# An antibody against the charged face of a bacterial cupin

The surface this antibody covers, on a bacterial cupin type-2 domain-containing protein, combines strands and loops. It offers a cluster of lysines, several acidic side chains, a phenylalanine and a proline-rich C-terminal end.

Target sequence: MKIISLSEYQQFSSEKMKKNNIFQTERFFCDVYCFEPGQEQKGHIHGEQDKVYLVLEGQGTFQVGAEKQVLGPGQGTMAPAGEEHGVKNHTNQRLKVLVFVAPNP

Starting antibody Fv: VH: QVQLEQSGAEVKKPGSSVKVSCKASGPNPVIGNISWVRQAPGQGLEWMGRILANLGKTNYAQKFQGRVTFTADKSTATSYMELRSLKSEDTAVYYCARLVRLSEGWAFLVWGLGTTVTVSS VL: DIVMTQSPLSLPVIPGEPASISCRSSQSLVDGDGDNLLDWYLQKPGQSPQLLIYLASNRASGVPDRFSGSGSGTDFTLTISRVEAEDVGVYYCLQLLQRDHLTFGGGTKLEIK

Structure prediction before any mutation:
Amino acid sequence: MKIISLSEYQQFSSEKMKKNNIFQTERFFCDVYCFEPGQEQKGHIHGEQDKVYLVLEGQGTFQVGAEKQVLGPGQGTMAPAGEEHGVKNHTNQRLKVLVFVAPNP
Amino acid sequence: QVQLEQSGAEVKKPGSSVKVSCKASGPNPVIGNISWVRQAPGQGLEWMGRILANLGKTNYAQKFQGRVTFTADKSTATSYMELRSLKSEDTAVYYCARLVRLSEGWAFLVWGLGTTVTVSS
Amino acid sequence: DIVMTQSPLSLPVIPGEPASISCRSSQSLVDGDGDNLLDWYLQKPGQSPQLLIYLASNRASGVPDRFSGSGSGTDFTLTISRVEAEDVGVYYCLQLLQRDHLTFGGGTKLEIK
């Protein structure tokens, strides 16, 4: 049994959003995305992957296709393969998002 | 540590085919995302294509489309590259490389040692 | 295809001195996550390529800190702060933005004067 503690996977960068990998198999990976205020994951994606977002802390603006919504802790959304998606920390607080992507690239 | 073991050197005649193997070994051997890269004598690295074994998907560089086939055998954790209608210009070292997730993203951390294929009449 | 152009083609250096290698892409290598999908590999004489830098600036585990990567978008640089004899070989950049169609740069041969 692999057990992780999220507190060990929450590093930030002053230059851009940071991805912290917590689980990986041949089929999928799971990260915590960490955004300082104003940081973003720009709306553009390649390929045949579904991506799940689940907000752990803070608030952010999430884009899936043509829609944008503000999500906070305990809320999530999913970008199906081929859908443009992005996340912006529009707030003055840190944003932490659990991310699950399948299949692997 | 995972390793990629490639089949041995081959000498082929023009017009024939070659099939190079790439076996994953070590703890928990899985195929993963394998790219094939070749290097002609004195030349640079040339990407030939990839196989995503978990999806059964392949992508081939345009130059090789129609002449190359990638396959995989999950039971032996082995991927294969078959190049057909060989020409002297196909003389090269053929590498397999696995795309691996590192802390920030994906890169080719694991490479086979290469397989020399010589095409001569 | 994304064209990758490296310069110089050959780089003679004196051990202990810095070296710098350029890689330019025909289009931006920034993906939807804001990452520059540009790797650097070293192929020492008689060996397989080995990863040095990924995502333009991240050193792979075990790579000496004298190697650093910089740049973004279309222009990228690999810097060796103090060249050692073991650094000889051919350096390649690789774009991974097109996940189904990767392209290497033409290579830069680093050699001791």
């Amino acid at each position: 049994m692999k057990i992780i503690s999220l507190s060990e996977y929450q590093q930030f960068s002053s230059e851009k959003m940071k991805k912290n990998n917590i689980f990986q198999t041949e089929r999928f990976f799971c990260d915590v995305y960490c955004f300082e205020p104003g940081q973003e994951q720009k709306g553009h994606i390649h390929g045949e992957q579904d991506k799940v977002y689940l907000v752990l802390e803070g608030q952010g603006t999430f884009q899936v296709g043509a829609e944008k919504q503000v999500l906070g802790p305990g809320q999530g959304t999913m970008a199906p393969a081929g859908e443009e998606h992005g996340v912006k920390n529009h707030t003055n607080q840190r944003l932490k998002v659990l991310v699950f992507v399948a299949p692997n690239p | 540590q995972v390793q990629l073991e490639q089949s041995g050197a081959e000498v082929k005649k023009p017009g024939s085919s070659v099939k190079v193997s790439c076996k994953a070994s070590g703890p928990n051997p899985v195929i993963g995302n394998i790219s094939w890269v070749r290097q002609a004598p004195g030349q640079g690295l040339e990407w030939m294509g990839r196989i995503l074994a978990n999806l059964g998907k392949t992508n081939y560089a345009q130059k090789f489309q129609g002449r190359v086939t990638f396959t995989a055998d999950k039971s032996t954790a082995t991927s294969y590259m078959e190049l057909r209608s060989l020409k002297s210009e196909d003389t090269a070292v053929y590498y397999c490389a696995r795309l691996v997730r590192l802390s920030e993203g994906w890169a080719f951390l694991v490479w086979g040692l290469g397989t020399t294929v010589t095409v001569s009449s | 295809d994304i064209v990758m152009t490296q310069s110089p083609l050959s780089l003679p250096v004196i051990p202990g001195e810095p070296a710098s290698i350029s890689c330019r892409s025909s289009q931006s290598l920034v993906d939807g996550d804001g990452d520059n999908l540009l790797d650097w590999y070293l192929q020492k004489p008689g060996q397989s390529p080995q990863l040095l830098i990924y995502l333009a600036s991240n050193r792979a585990s075990g790579v000496p800190d004298r190697f650093s990567g910089s740049g973004s978008g279309t222009d990228f640089t690999l810097t060796i702060s103090r060249v050692e004899a073991e650094d000889v070989g051919v350096y390649y950049c690789l774009q991974l933005l097109q996940r189904d169609h990767l392209t290497f740069g033409g290579g830069t041969k680093l050699e001791i004067k």

Heavy and light chain residues carry the prefixes H: and L:, target residues carry none, and numbering runs sequentially along each chain. All structures and outcomes here are computed, with no experimental check. Each design is compared with the working design, the best so far, which changes only when replacements are kept.

## The C-terminal end and the lysine cluster

The first design combines H:Gly32→Pro, H:Trp106→Ile, L:Asn58→Thr and L:Arg99→Lys. The tryptophan rests on Phe29, Asn104 and Pro105, while the arginine hydrogen-bonds to Gln49 and touches Pro105. The glycine grazes Glu26, and the asparagine has no lasting contact.

The modelled interface deteriorates. Proline meets Glu26, but isoleucine reaches only Pro105 and lysine holds nothing steadily. Lost coverage of the C-terminal end is a plausible cause, though four replacements share the result.

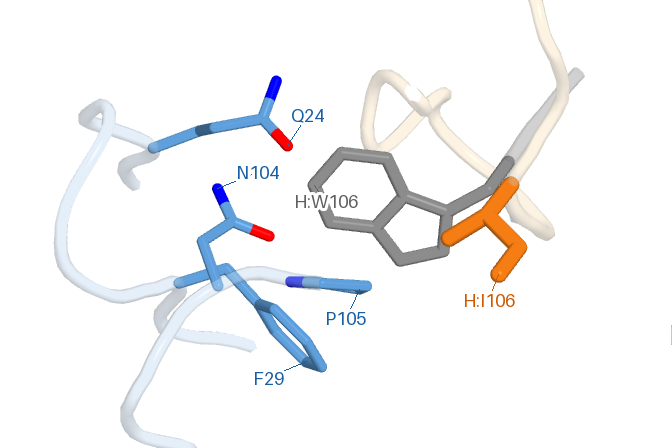
H:Trp106→Ile near Phe29, Asn104 and Pro105, with the old side chain gray, the new one orange and target residues blue. Each close-up shows one of several predicted models, with close polar atoms joined by dashes; the description keeps to bonds found in a majority of the models.

Next, H:Gly32→Asp and L:Arg99→Lys revisit two of those positions, alongside L:Asp35→Glu and L:Leu97→Asn. L:Asp35 forms salt bridges with Lys16 and Lys19, and the leucine has no stable partner. The result is a predicted loss. The antibody's placement becomes uncertain, leaving no contacts to explain it.

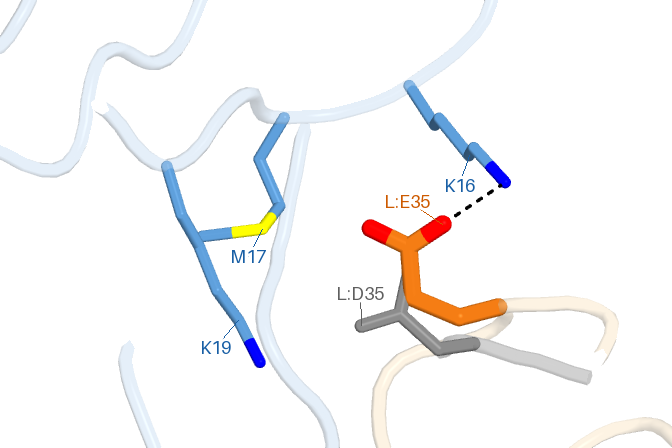
L:Asp35→Glu beside Lys16, Met17 and Lys19.

## CDR-H3 and the strands around Asp31

H:Arg101 lies across Asn21, Gln24 and Phe29 and forms a salt bridge with Asp31. L:Asp33 pairs with Lys19 and hydrogen-bonds to Gln41. A design with H:Arg101→Glu, L:Asp33→Asn and H:Gly32→Tyr is computed to be strongly unfavorable. No reliable arrangement emerges, but placing an acid near Asp31 and neutralizing a partner of Lys19 could both hurt.

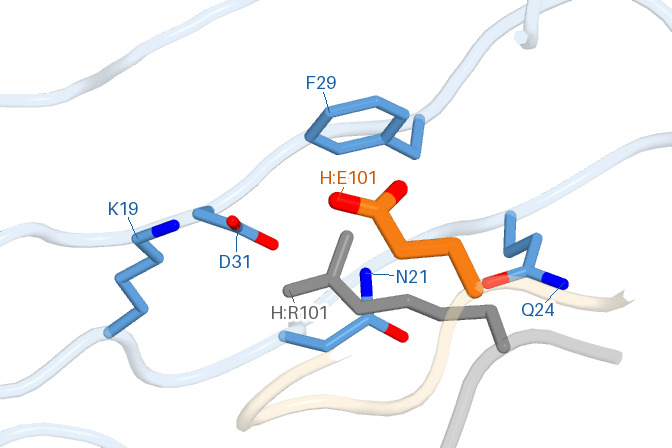
H:Arg101→Glu, laid onto the earlier design's pose, near Asn21, Gln24, Phe29 and Asp31.

H:Arg101→Gln then comes with H:Asn54→Glu and H:Ser103→Trp. The asparagine hydrogen-bonds to the backbone of Glu26, and the serine brushes Lys19 and Asn21. A large predicted loss follows, without a trustworthy docking position. Glutamine cannot supply arginine's charge, and the added acid or bulk may contribute.

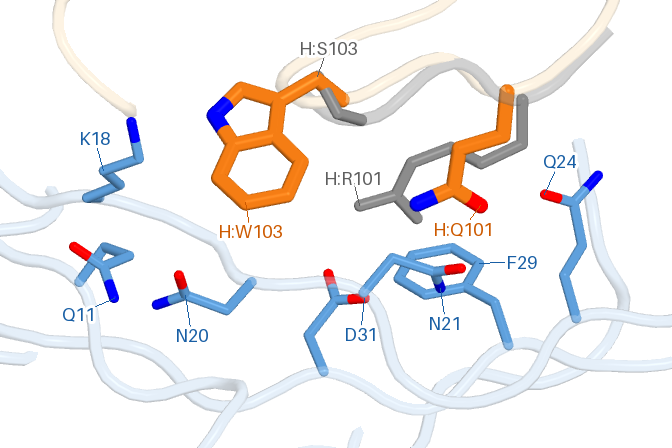
H:Arg101→Gln and H:Ser103→Trp near Lys18, Asn21, Phe29 and Asp31.

Another design joins H:Arg101→Leu with H:Leu52→Tyr, at a contact with Pro105, and L:Asp35→Gln, at the bridge to Lys16 and Lys19. The modelled interface deteriorates sharply and its geometry is unresolved. Removing charge partners at two sites may be responsible.

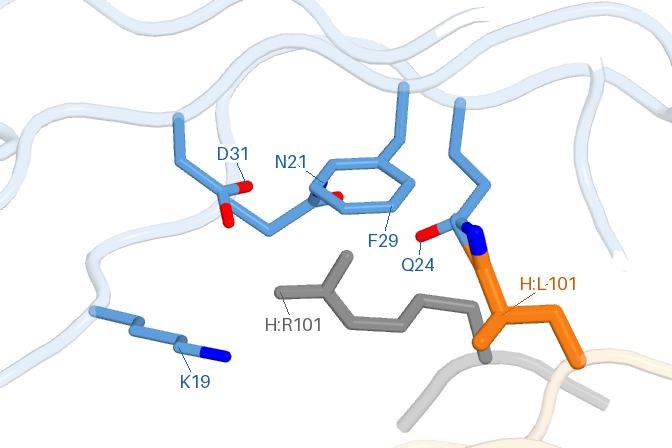
H:Arg101→Leu near Asn21, Gln24, Phe29 and Asp31.

H:Arg101→Gln returns, accompanied only by L:Leu97→Phe at a position with no steady target contact. This pair is predicted to be highly deleterious, and the antibody finds no dependable placement. Suspicion falls on the missing arginine, although the phenylalanine could disturb its own loop.

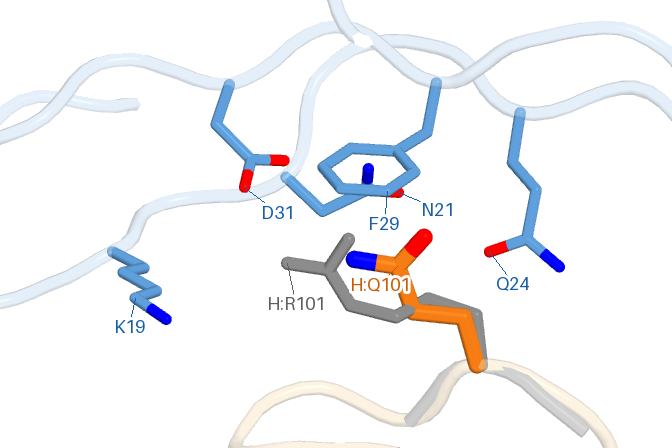
H:Arg101→Gln beside Asn21, Gln24, Phe29 and Asp31.

H:Arg101→Asn, H:Glu104→Gln and H:Trp106→Gln put amides at the residues meeting Asp31, Lys18 and Phe29, respectively. The combination is computed to be very unfavorable. With the complex poorly defined, the likely explanation is chemical: the loop gives up two salt-bridging charges and its aromatic ring.

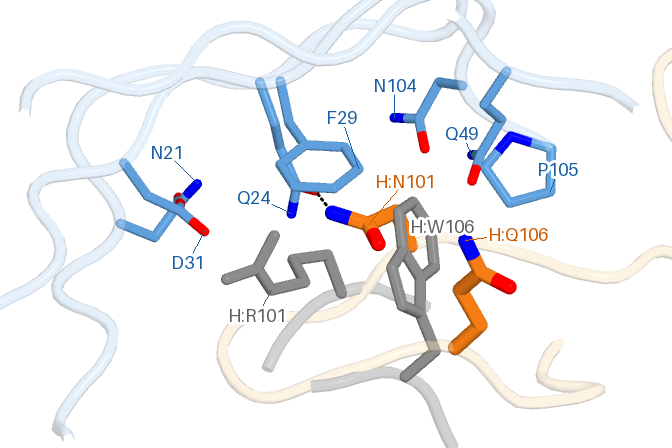
H:Arg101→Asn and H:Trp106→Gln near Phe29, Asp31, Asn104 and Pro105.

## CDR-H1 and CDR-H2 along the acidic loops

The next pair is H:Val30→Thr and H:Asn33→Thr. Valine sits against Glu26, and asparagine hydrogen-bonds to the backbone of Pro105. The modelled interface improves, and both threonines enter the working design.

Both contacts survive, while H:Arg101 slips off Phe29, so the contacts do not explain the gain. Threonine's compact, partly polar side chain may suit these spots, but neither replacement is tested alone.

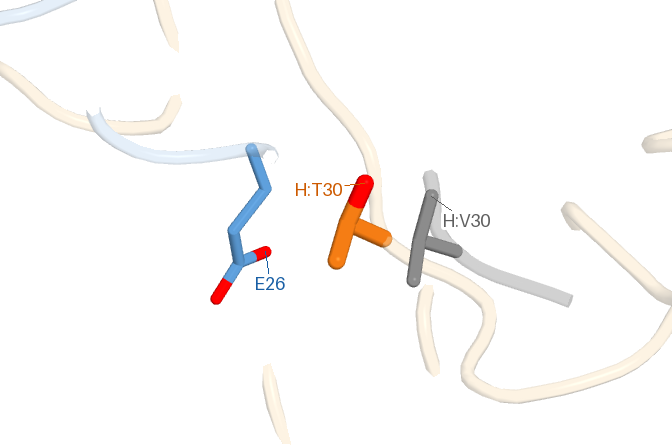
H:Val30→Thr beside Glu26.

H:Lys57→Arg changes a residue that leans on Glu48 and forms a salt bridge with it. This is predicted to be neutral, and lysine stays. Arginine makes the same contacts, suggesting that either positive side chain serves.

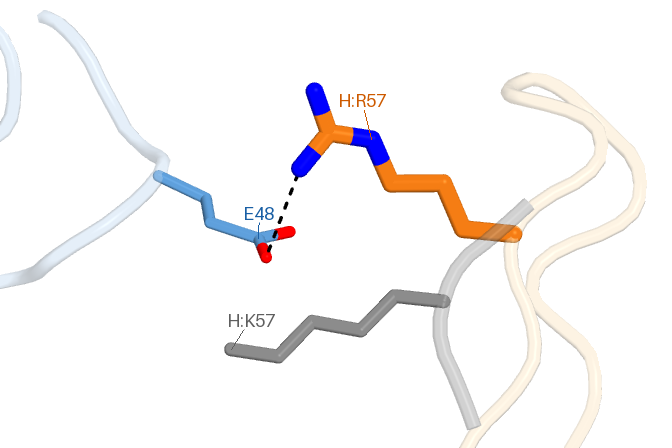
H:Lys57→Arg beside Glu48.

H:Leu55→Phe enlarges a side chain touching Glu48 and Pro103. The modelled interface is essentially unchanged, so leucine remains. The ring meets the same two residues, and its extra bulk apparently finds nothing more to cover.

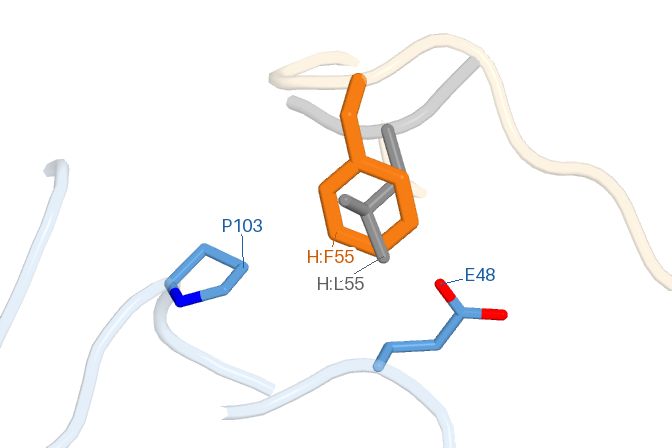
H:Leu55→Phe near Glu48 and Pro103.

## The long side chains of CDR-H3

H:Arg101→Leu now appears alone, replacing an arginine that contacts Asn21, Gln24 and Asp31. It is computed to be unfavorable. Leucine covers Asn21 and Gln24 and also reaches Phe29, but the salt bridge is gone. Nonpolar packing seems unable to substitute for the charge pair.

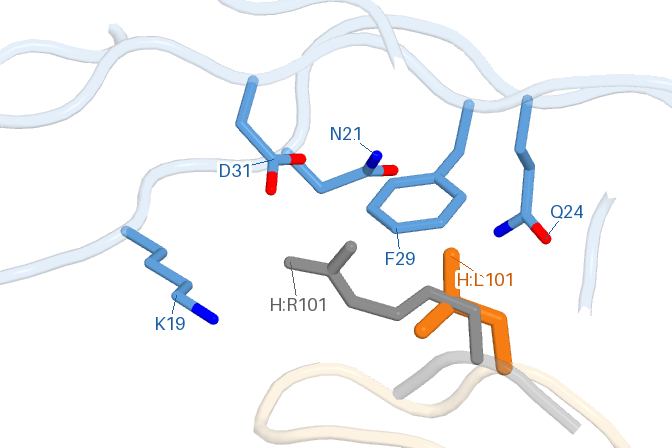
H:Arg101→Leu among Asn21, Gln24, Phe29 and Asp31.

H:Trp106→Gln, also alone, replaces the ring spanning Gln24, Phe29, Asn104 and Pro105. The outcome is a predicted loss. Glutamine keeps only Pro105, and the backbone hydrogen bonds made by H:Thr33 and H:Asn54 disappear.

Contacts form elsewhere, including a salt bridge from H:Arg98 to Glu26, without making up the difference. The broad ring probably helps seat the neighboring loops as well as covering the target.

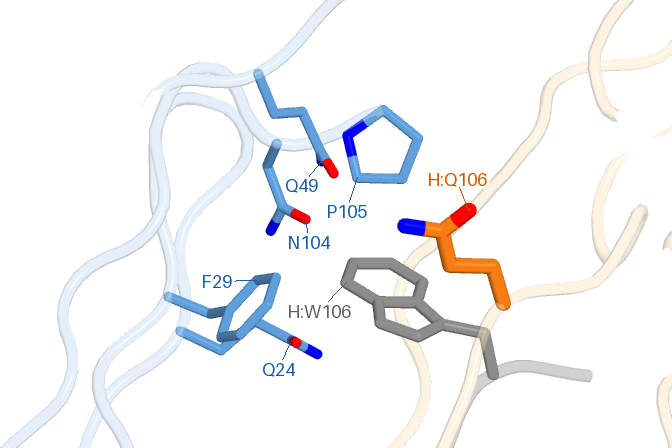
H:Trp106→Gln near Gln24, Phe29, Asn104 and Pro105.

H:Arg101→Gly removes the side chain that lies on Asn21 and Gln24 and pairs with Asp31. This is predicted to be deleterious. Glycine only skims Gln24. Since leucine preserves the packing and also loses, the missing salt bridge is the likeliest common cause.

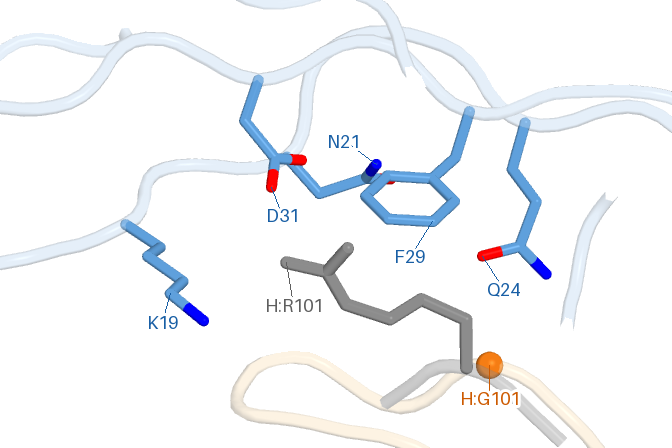
H:Arg101→Gly near Asn21, Gln24 and Asp31.

## The loops around the prolines and lysines

H:Asn54→Val replaces the residue that hydrogen-bonds to the backbone of Glu26. It is computed to be favorable and is carried forward. Valine settles against Pro103, and H:Leu52 gains contact with Glu48. A small nonpolar group beside the proline ring may be worth more than an exposed hydrogen bond, for which water competes.

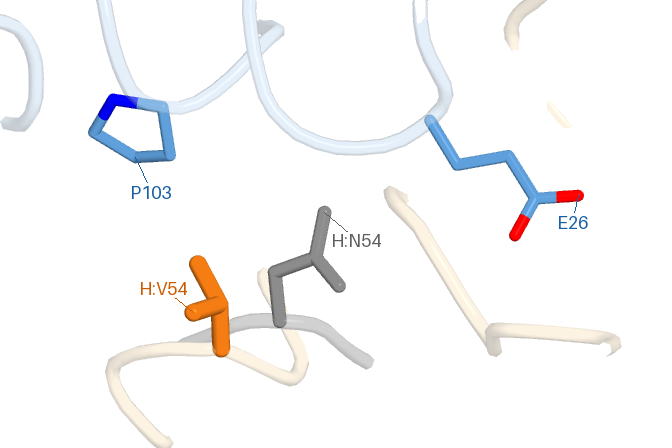
H:Asn54→Val near Glu26 and Pro103.

H:Thr58→Gly, H:Val100→Asp and L:Leu37→Gln alter three residues with no persistent target contact. Together they bring a predicted gain, and all are kept.

The new residues make no steady contact either. However, H:Thr33 now presses on Pro105, and H:Glu104 lies against Lys18 and gains a backbone hydrogen bond with Lys19. An indirect effect on loop shape is plausible, with no single replacement identifiable as its source.

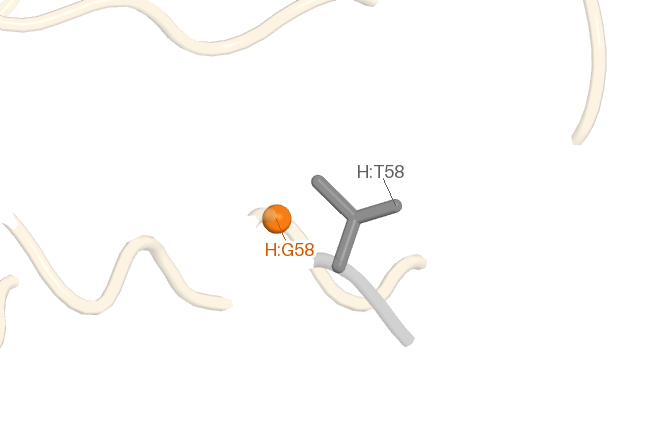
H:Thr58→Gly, with no target residue close enough to be drawn.

H:Thr30→Val and H:Trp106→Ile are combined with L:Gly34→Asp and L:Asp35→Asn. Threonine touches Glu26, tryptophan covers Phe29, Asn104 and Pro105, glycine grazes Lys16, and aspartate bridges Lys16 and Lys19. The modelled interface deteriorates markedly.

Valine still meets Glu26 and L:Asp34 gains a salt bridge with Lys42, but isoleucine hardly reaches Pro105 and L:Asn35 retains just a hydrogen bond to Lys16. H:Glu104 also loses its recent contacts. The smaller residue at H:106 and weaker lysine pairing probably outweigh the new bridge.

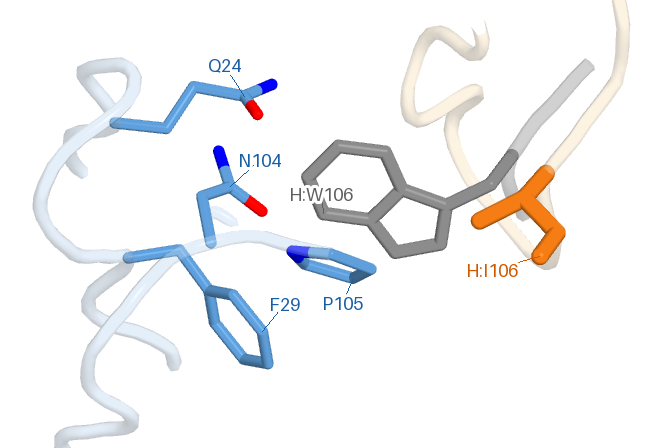
H:Trp106→Ile near Gln24, Phe29, Asn104 and Pro105.

H:Leu52→Ile and H:Leu55→Ile come with H:Ala107→Ser and L:Arg99→Tyr. Both leucines touch Glu48, and H:Leu55 also meets Pro103. The alanine has no stable contact, nor by now does the arginine. The set is predicted to be beneficial and joins the working design.

Both isoleucines lie against Pro103, tyrosine rests on Pro105, and serine stays clear of the target. H:Glu104 gains a salt bridge with Lys16, while L:Asp35 loses its bridge to Lys19. Fuller nonpolar coverage of the prolines may explain the gain, though the credit cannot be divided.

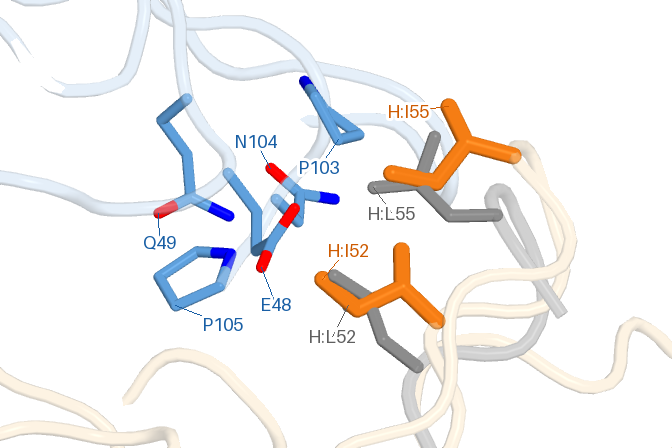
H:Leu52→Ile and H:Leu55→Ile near Glu48, Pro103 and Pro105.

## What this surface asks of a binder

That design is the best overall, with a confidently modelled interface and a large predicted gain over the start.

Its sequence: VH: QVQLEQSGAEVKKPGSSVKVSCKASGPNPTIGTISWVRQAPGQGLEWMGRIIAVIGKGNYAQKFQGRVTFTADKSTATSYMELRSLKSEDTAVYYCARLDRLSEGWSFLVWGLGTTVTVSS VL: DIVMTQSPLSLPVIPGEPASISCRSSQSLVDGDGDNQLDWYLQKPGQSPQLLIYLASNRASGVPDRFSGSGSGTDFTLTISRVEAEDVGVYYCLQLLQYDHLTFGGGTKLEIK

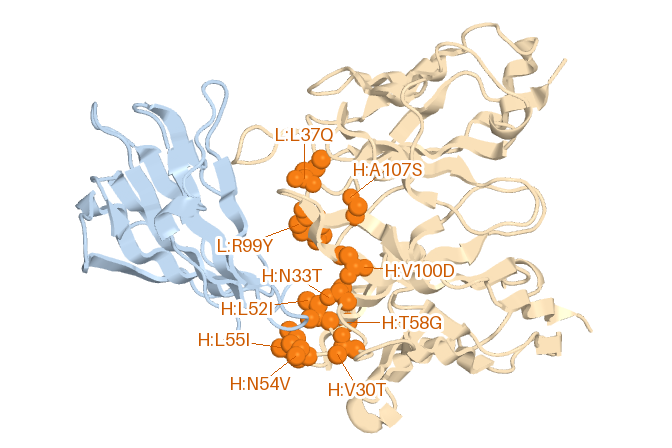
The whole final complex, with the target pale blue, the binder pale orange and side chains that differ from the start as orange spheres.

The predictions favor arginine at H:101 to pair with Asp31, and tryptophan at H:106 to span Phe29, Asn104 and Pro105. These have the clearest support, since single replacements at either position bring predicted losses.

Around the prolines, the favored design uses branched nonpolar residues at H:52 and H:55, tyrosine at L:99, and threonine at H:33 for the Pro105 backbone. Valine suits H:54, where it ends up against Arg27, and threonine at H:30 meets Glu26. Lysine and arginine serve equally at H:57 near Glu48. The lysine cluster of Lys16, Lys18 and Lys19 is met by acids at H:104, L:33 and L:35, although none is tested in isolation.

The predictions argue against removing the positive charge at H:101 or shrinking H:106 and, more tentatively, against neutralizing the acids that face the lysines.